# Editing a minibinder against a Pvc16 N-terminal domain protein

The target is a Pvc16 N-terminal domain-containing protein from Pseudoxanthomonas: MSSHEVIALVTDVLRGQLASALPPGTQVIVQAPSPDAPAREGLFVHLLRIALAKARRNEVMERRVGASTLLPPLELELDYLVAGLGGEALVELALLDATLQSVSERPMRLHETLGEGLSQPARWASLASGSLTVRWLLLDVPLEQMAGLWAASGIRQRAGLLVRAEVQWRAEPPSPAPVIGV

The starting design is a 71-residue minibinder: GRDDDDDYLSIWLNPPNFEEFAENYAEFLDQIEEFDEESEEDGQDDEVVELMAEALEYMEERLEAYQRASS

Structure prediction before any mutation:
């Protein structure tokens, strides 16, 4: 039985969306920055937080047959630090401008579009059709929290964006029957 | 309430030092154990298990990074 890699899939979706917004040859790099790596110019995407919400699953405590035939979708939040590294300051800011534009112009990804530009399309192909929706949000982060994020990454402080993925995942798509066929 | 909205898991992958990382990792393992106890009572949700397993891989990747930095 192969596991679904939803977190990795959503990360690859963000990488691909940002890559498509940049000039050819511009690297979008998914990883924690490393002081041992050669200096590279690129846009870095670094996963900072994983949260899986319980709130809608607690509604199962009502245990009412008439309310739903399926559990509600899982709600997952993924927080990413996005920053330009390895270039001149104005080049790094241009990469953030492209990130802002991409997230603003395409803030929602329905399942059917998630396969575009992936480095590993098998992750998307393993999911049931219509099972996953992703919404991008830009987070407003206090300056001192931002400084702490850079200190933890081991990189000189620079401009960056926090992007949240709000993910809804329903691995078992709705059955066509019980609410309708009373 | 806010307590009724607790997460199955909530993990920060890059705290500023290893001590805070170790606390986060221990809390993550507790979250997994709590889920296992709840699922025996209410049934198991395979998708939550898969997400917890995937999140564990990221926590282990970060553990390796802290260990490299300390060696």
């Amino acid at each position: 039985m192969s596991s679904h890699e939803v977190i990795a899939l959503v990360t690859d979706v963000l990488r691909g969306q940002l890559a498509s917004a940049l000039p050819p040859g511009t690297q979008v790099i998914v990883q924690a920055p490393s002081p041992d790596a050669p200096a590279r110019e690129g846009l870095f995407v670094h996963l900072l937080r994983i949260a899986l919400a319980k709130a809608r699953r607690n509604e199962v405590m009502e245990r009412r047959v008439g309310a739903s035939t399926l559990l509600p979708p899982l709600e997952l939040e993924l927080d990413y630090l996005v920053a330009g590294l390895g270039g001149e300051a104005l080049v790094e800011l241009a990469l953030l401008d492209a990130t802002l534009q991409s997230v603003s112009e395409r803030p929602m990804r329905l399942h059917e579009t998630l396969g575009e530009g992936l480095s590993q399309p098998a992750r998307w192909a393993s999911l049931a059709s219509g099972s996953l929706t992703v919404r991008w949000l830009l987070l407003d982060v206090p300056l001192e929290q931002m400084a702490g994020l850079w200190a933890a990454s081991g990189i000189r402080q620079r401009a960056g964006l926090l992007v949240r993925a709000e993910v809804q995942w329903r691995a078992e798509p709705p059955s066509p029957a019980p609410v309708i066929g009373v | 309430g806010r307590d009724d909205d607790d997460d199955y898991l909530s993990i920060w992958l890059n705290p500023p030092n290893f001590e805070e990382f170790a606390e986060n990792y221990a809390e993550f393992l507790d979250q997994i154990e709590e889920f296992d106890e709840e699922s025996e009572e209410d049934g198991q949700d395979d998708e939550v298990v898969e997400l917890m397993a995937e999140a564990l891989e990221y926590m282990e990747e970060r553990l390796e990074a802290y260990q490299r930095a300390s060696s």

The site centers on an exposed target strand, roughly Leu47 to Ala53. The binder lays its own strand alongside, making backbone hydrogen bonds to target Leu48, Ile50 and Leu52. Its third helix covers neighboring hydrophobic residues, including target Ile7 and Trp169, and its acidic side chains meet target Lys54 and Arg57.

All the complexes here are computer models, so structures and binding outcomes alike are predicted rather than measured. Each trial edits the template, meaning the best binder so far.

## Trial 1

Q: Binder Asp7, in the loop before the strand, rests against target Leu52. What does D7N do?

A: Predicted binding is stronger, and D7N enters the template. Asn7 keeps the Leu52 contact. Elsewhere, binder Trp12 reaches target Leu149, while binder Arg62 loses a hydrogen bond to the target Leu47 backbone. A neutral amide is probably easier than a carboxylate to place beside a leucine.

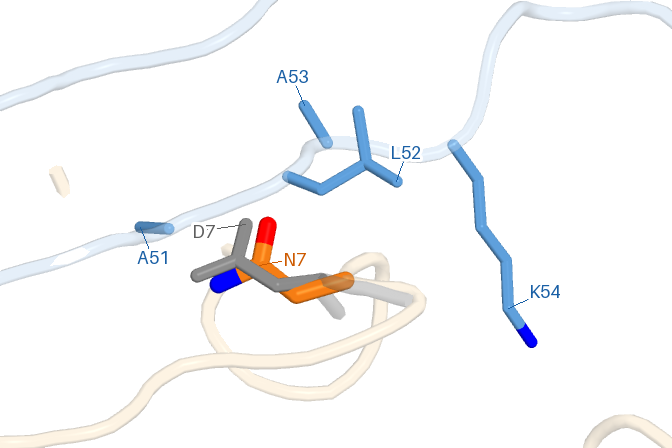
D7N near target Ala51, Leu52, Ala53 and Lys54, with the old side chain gray, the new one orange and target residues blue. Each close-up shows one of several predicted models, with close polar atoms joined by dashes; some don't hold up in repeat predictions, and the text doesn't count them.

## Trial 2

Q: Binder Leu51, in the third helix, sits among target Val6, Leu52 and Trp169. How does L51F fare?

A: Predicted affinity is far lower. Phe51 keeps target Leu52 but trades the other two for Ile7, Ile50 and Leu76. The binder strand's pairing also shifts: Tyr8 loses its backbone bond to target Leu52, and Asn7 replaces Asp6 opposite target Lys54. The ring may be too bulky to fit without displacing the strand.

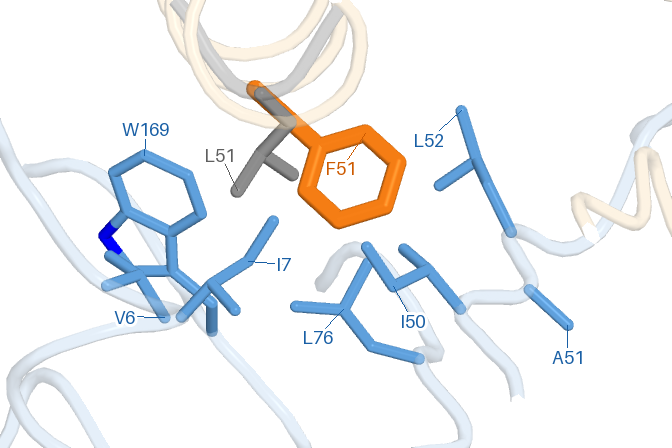
L51F among target Val6, Ile7, Ile50, Leu52, Leu76 and Trp169.

## Trial 3

Q: Binder Glu50, also in the third helix, lies against target His4 and hydrogen-bonds to its side chain and backbone. What follows from E50A?

A: The edit is expected to hurt. Ala50 only grazes target Ser3 and His4. A methyl group cannot form either hydrogen bond, which likely loosens the hold on the target's N-terminus.

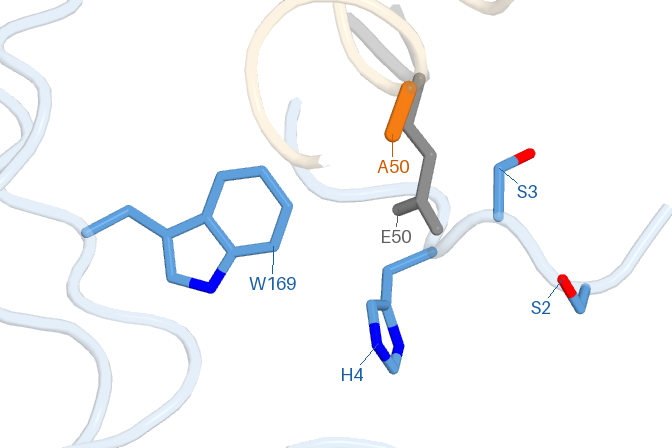
E50A beside target Ser2, Ser3, His4 and Trp169.

## Trial 4

Q: Farther along that helix, binder Tyr58 touches target Ile7, Leu47 and Ile50. What is the effect of Y58I?

A: This design is expected to be a stronger binder, and it becomes the template. Of those three contacts, Ile58 keeps only Ile7, and binder Leu9 loses its packing against the target strand. However, binder Glu47 gains a hydrogen bond to the target Ala171 backbone, and binder Glu50 meets target Trp169. A smaller aliphatic side chain may let the helix settle more favorably.

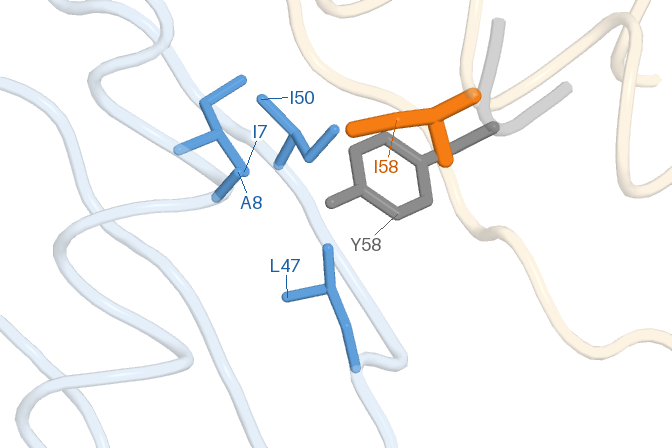
Y58I with target Ile7, Ala8, Leu47 and Ile50.

## Trial 5

Q: Binder Asp45, in the loop before the third helix, forms a salt bridge with target Arg57. D45E keeps the charge and adds one methylene. What happens?

A: Predicted binding is much weaker. Glu45 finds no lasting partner on the target, and the backbone bond to target Lys54 again passes from binder Asp6 to Asn7. The salt bridge seems to depend on aspartate's shorter reach as well as its charge.

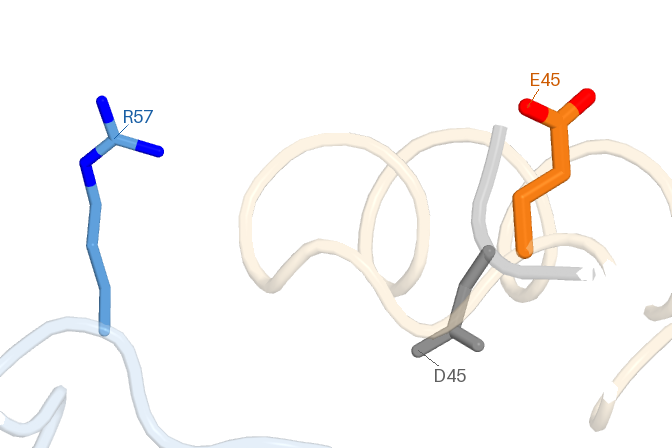
D45E and target Arg57.

## Trial 6

Q: Binder Pro16, in the loop after the strand, contacts target Ala152. How does P16K compare?

A: It is far inferior by the score. Lys16 still touches Ala152, but binder Asp45 and Glu47 both lose their salt bridges to target Arg57. The local contact does not explain this. Proline restricts the backbone, so removing it may loosen a loop that helps position the rest of the binder.

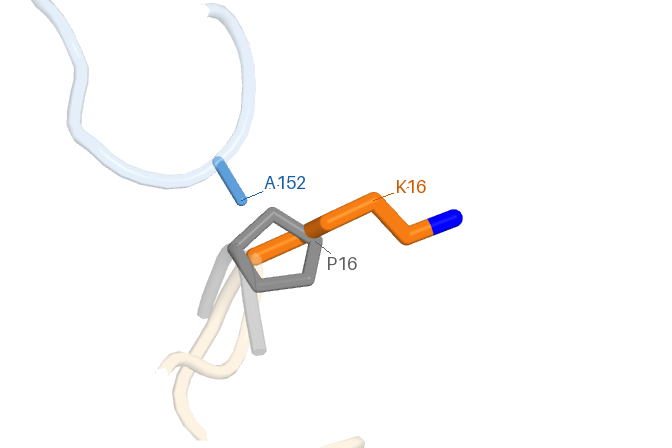
P16K next to target Ala152.

## Trial 7

Q: Binder Ile11, in the strand, meets target Ile50 through both backbone hydrogen bonding and side-chain contact. What does I11V do?

A: Predicted affinity is essentially unchanged, and the template keeps Ile11. Val11 preserves the backbone pairing but loses the packing against Ile50. Both residues are β-branched and suit a strand, which may matter more than one methyl group.

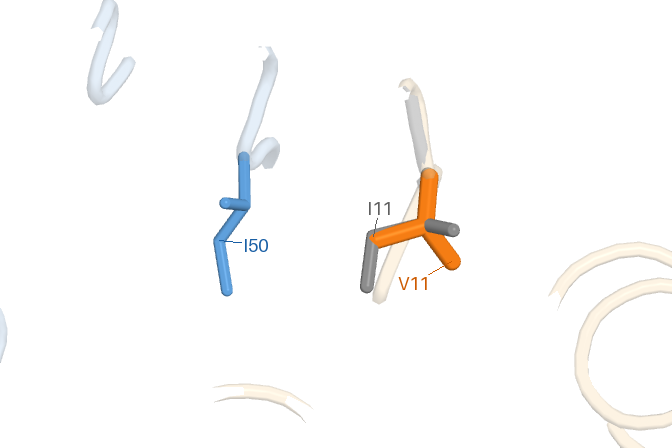
I11V opposite target Ile50.

## Trial 8

Q: Binder Ser10 brushes target Arg49, Ile50 and Ala51, Ile11 pairs with target Ile50, and Leu51 contacts target Val6, Leu52 and Trp169. What do S10V, I11V and L51V do together?

A: The combination is expected to help, and all three edits are carried forward. Val10 remains at the margin of the interface, and Val11 both pairs with and leans on target Ile50. Val51 keeps target Leu52 and Trp169 but gives up Val6.

Valine at binder position 10 may steady the strand, and a smaller residue at 51 may ease crowding. I11V alone was neutral and the other two are not tested separately, so no single edit earns the credit.

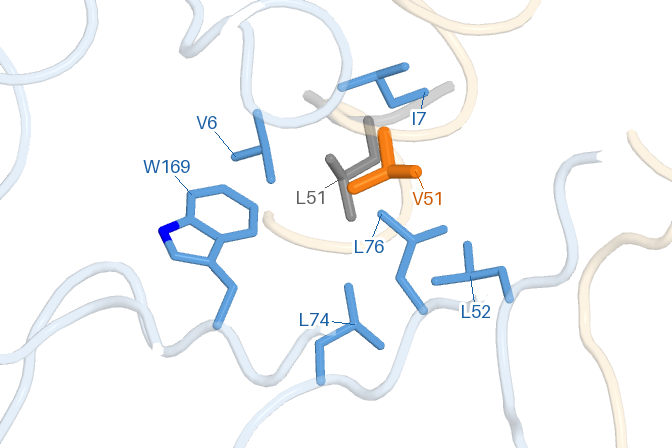
L51V among target Val6, Ile7, Leu52, Leu74, Leu76 and Trp169.

## Trial 9

Q: Binder Ile58 rests against target Ile7. What is the result of I58H?

A: Predicted binding is weaker. His58 still touches Ile7, and binder Asn14 gains contact with target His46, so lost contacts do not explain the drop. A flat, polar ring is probably a poorer partner for this aliphatic patch.

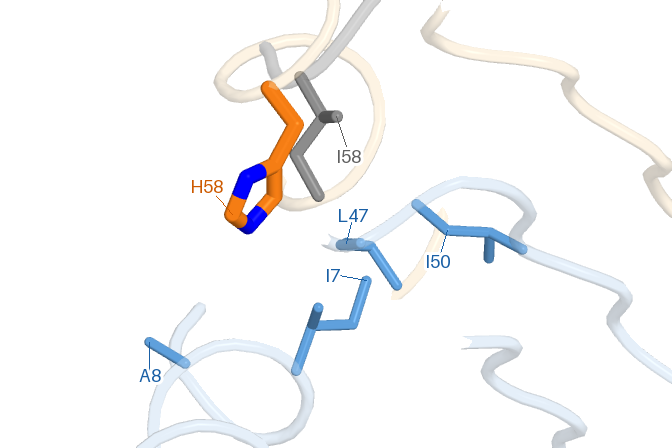
I58H with target Ile7, Ala8, Leu47 and Ile50.

## Trial 10

Q: I58W replaces that same isoleucine beside target Ile7 with the largest side chain. How does it fare?

A: The template is expected to be the stronger binder. Trp58 reaches target Ile7, Ala8 and Leu47, but the binder strand gives up contacts: Val11 with target Ile50, and Trp12 with target Leu48 and Leu149. The indole may gain its contacts by crowding the strand. Tyrosine, histidine and tryptophan all trail isoleucine here, suggesting that rings fit poorly.

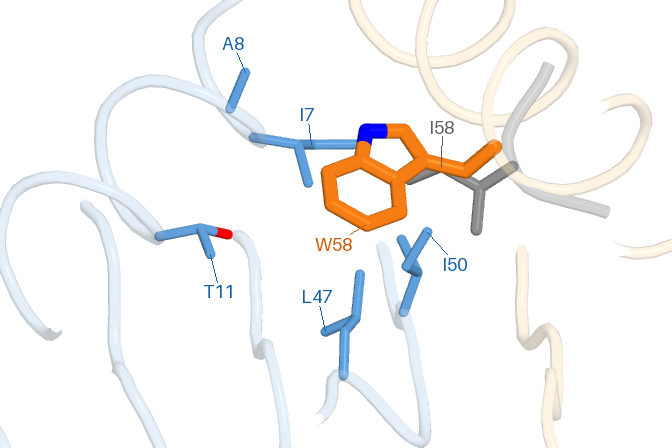
I58W with target Ile7, Ala8, Thr11, Leu47 and Ile50.

## Trial 11

Q: Binder Asp4, in the first helix, has no persistent contact with the target. What comes of reversing its charge with D4R?

A: Predicted affinity stays about level, and the edit is not kept. Arg4 comes near target Lys54, another positive charge. The position is probably exposed enough for water to screen the repulsion.

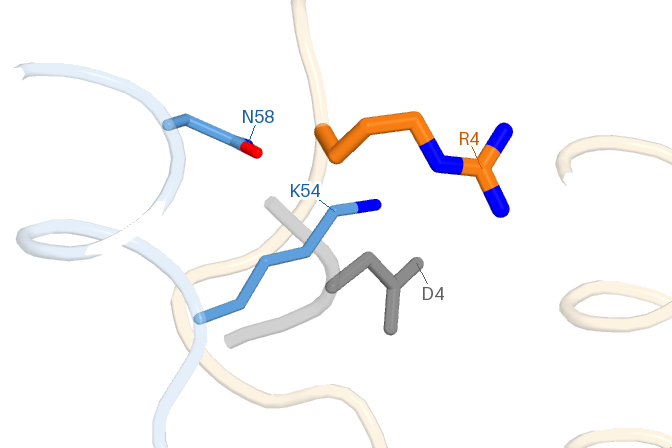
D4R near target Lys54 and Asn58, with the old binder laid onto the new pose.

## Trial 12

Q: Binder Glu54, in the third helix, touches target Glu5 and Ile7 and hydrogen-bonds to the backbone of target Val6, Ile7 and Ala8. What does E54Y do?

A: Predicted affinity is lower. Tyr54 lies against target Glu5, Ile7 and Ala8 without those hydrogen bonds, and binder Ile58 loses contact with target Ile7. Glutamate likely caps the free backbone NH groups at the start of the target's first helix, a job for which a carboxylate is much better suited than an aromatic ring.

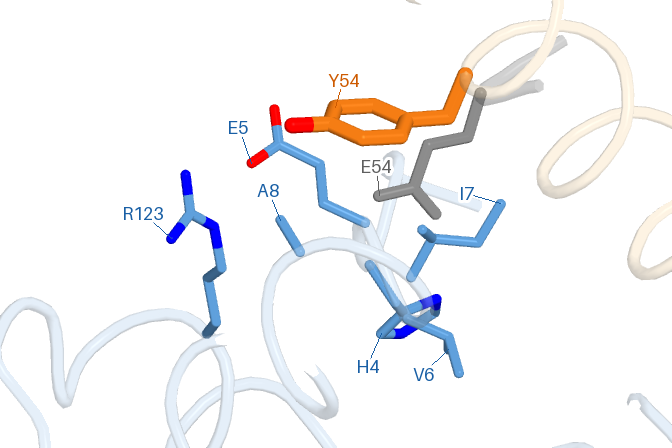
E54Y beside target His4, Glu5, Val6, Ile7, Ala8 and Arg123.

## Trial 13

Q: Binder Asp5 grazes target Lys54, Val11 pairs with and leans on target Ile50, and Ala55 lightly touches target Ile7 and Ile50. How do D5K, V11F and A55L fare together?

A: They are expected to hurt badly. Lys5 makes no steady contact, Phe11 keeps only the backbone pairing, and Leu55 presses against target Ile50. As in Trial 2, binder Tyr8 loses its backbone bond to target Leu52. Two larger side chains near target Ile50 may overfill the space, though the charge reversal could also contribute.

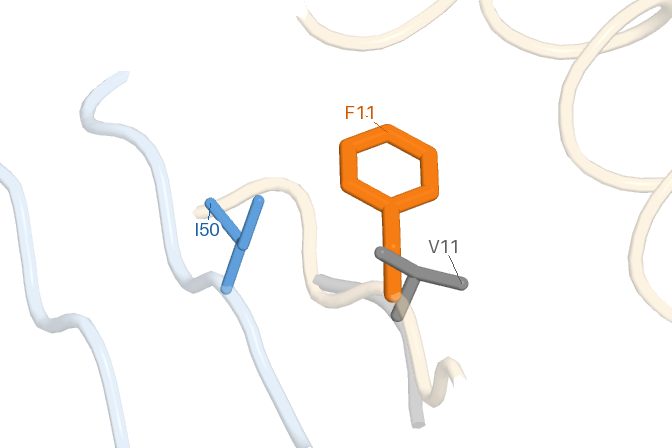
V11F opposite target Ile50.

## Trial 14

Q: Binder Glu50 holds target His4 and touches Trp169, Ile58 contacts target Ile7, and Tyr66 skims target Ala152. What do E50S, I58Y and Y66F do?

A: This design is inferior by the score. Ser50 keeps target Trp169 and the bond to the His4 backbone, but loses the His4 side chain. Tyr58 meets target Ile7 and Leu47, while Phe66 has no lasting contact. Binder Glu47 also loses its bond to target Ala171, reversing a gain from Trial 4. Earlier trials cast suspicion on positions 50 and 58, but the effects cannot be separated.

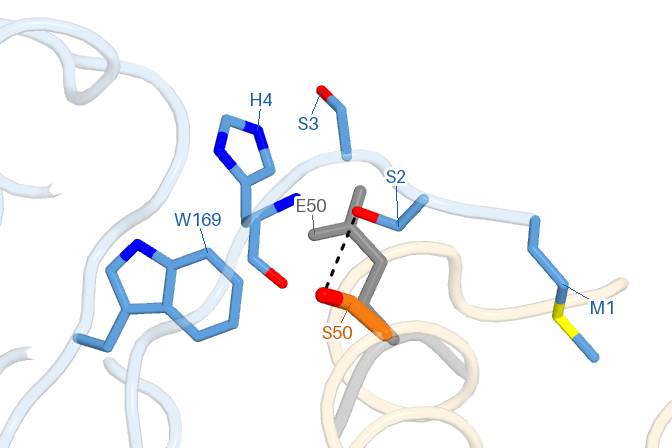
E50S beside target Met1, Ser2, Ser3, His4 and Trp169.

## Trial 15

Q: Binder Leu9 and Val11 pair with target Leu52 and Ile50, and binder Glu54 caps the target's first helix. What follows from L9I, V11Q and E54L?

A: Predicted binding is far weaker. The model cannot place this binder reliably, so no new contacts can be read. Leucine cannot supply the cap and glutamine puts a polar group beside target Ile50, but either explanation is conjecture, and L9I may contribute too.

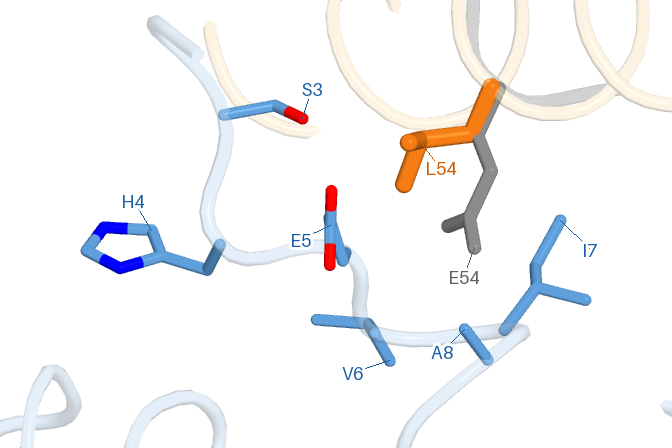
E54L with target Ser3, His4, Glu5, Val6, Ile7 and Ala8.

## The best design and what the target favors

The best design comes from Trial 8 and carries D7N, S10V, I11V, L51V and Y58I. Its interface is modeled with confidence, and its predicted binding is far stronger than the starting design's.

Final sequence: GRDDDDNYLVVWLNPPNFEEFAENYAEFLDQIEEFDEESEEDGQDDEVVEVMAEALEIMEERLEAYQRASS

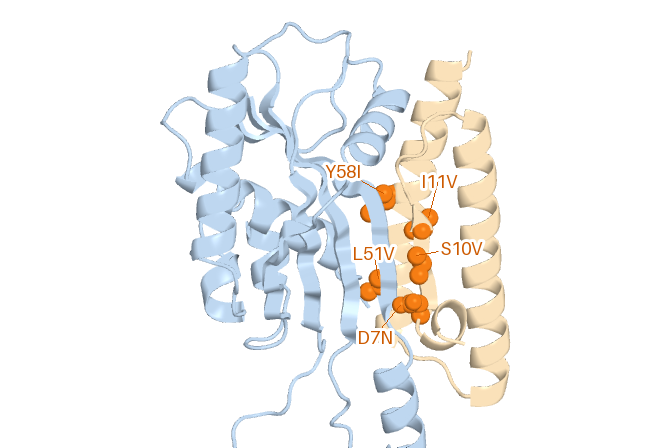
The whole final complex, with the target pale blue, the binder pale orange and side chains that differ from the start shown as orange spheres.

The predictions favor a binder strand whose residues 6 to 13 keep their backbone pairing with target Leu48, Ile50, Leu52 and Lys54. They prefer neutral asparagine to aspartate at binder position 7 and accept either valine or isoleucine at 11. Binder Tyr8, Trp12 and Leu13 add broad contacts, though they are never edited, and Pro16 appears worth keeping.

In the binder's third helix, the predictions favor compact aliphatic side chains: valine or leucine at 51, facing target Leu52 and Trp169, and isoleucine at 58, facing target Ile7. Around these, they favor well-placed carboxylates, with binder Asp45 at target Arg57, Glu50 at target His4 and Glu54 capping the target's first helix.

They disfavor rings at binder positions 51 and 58, a longer acid at 45, and the loss of hydrogen bonds at 50 or 54. Added bulk can gain local contacts and still lower predicted affinity, apparently by disturbing the paired strand.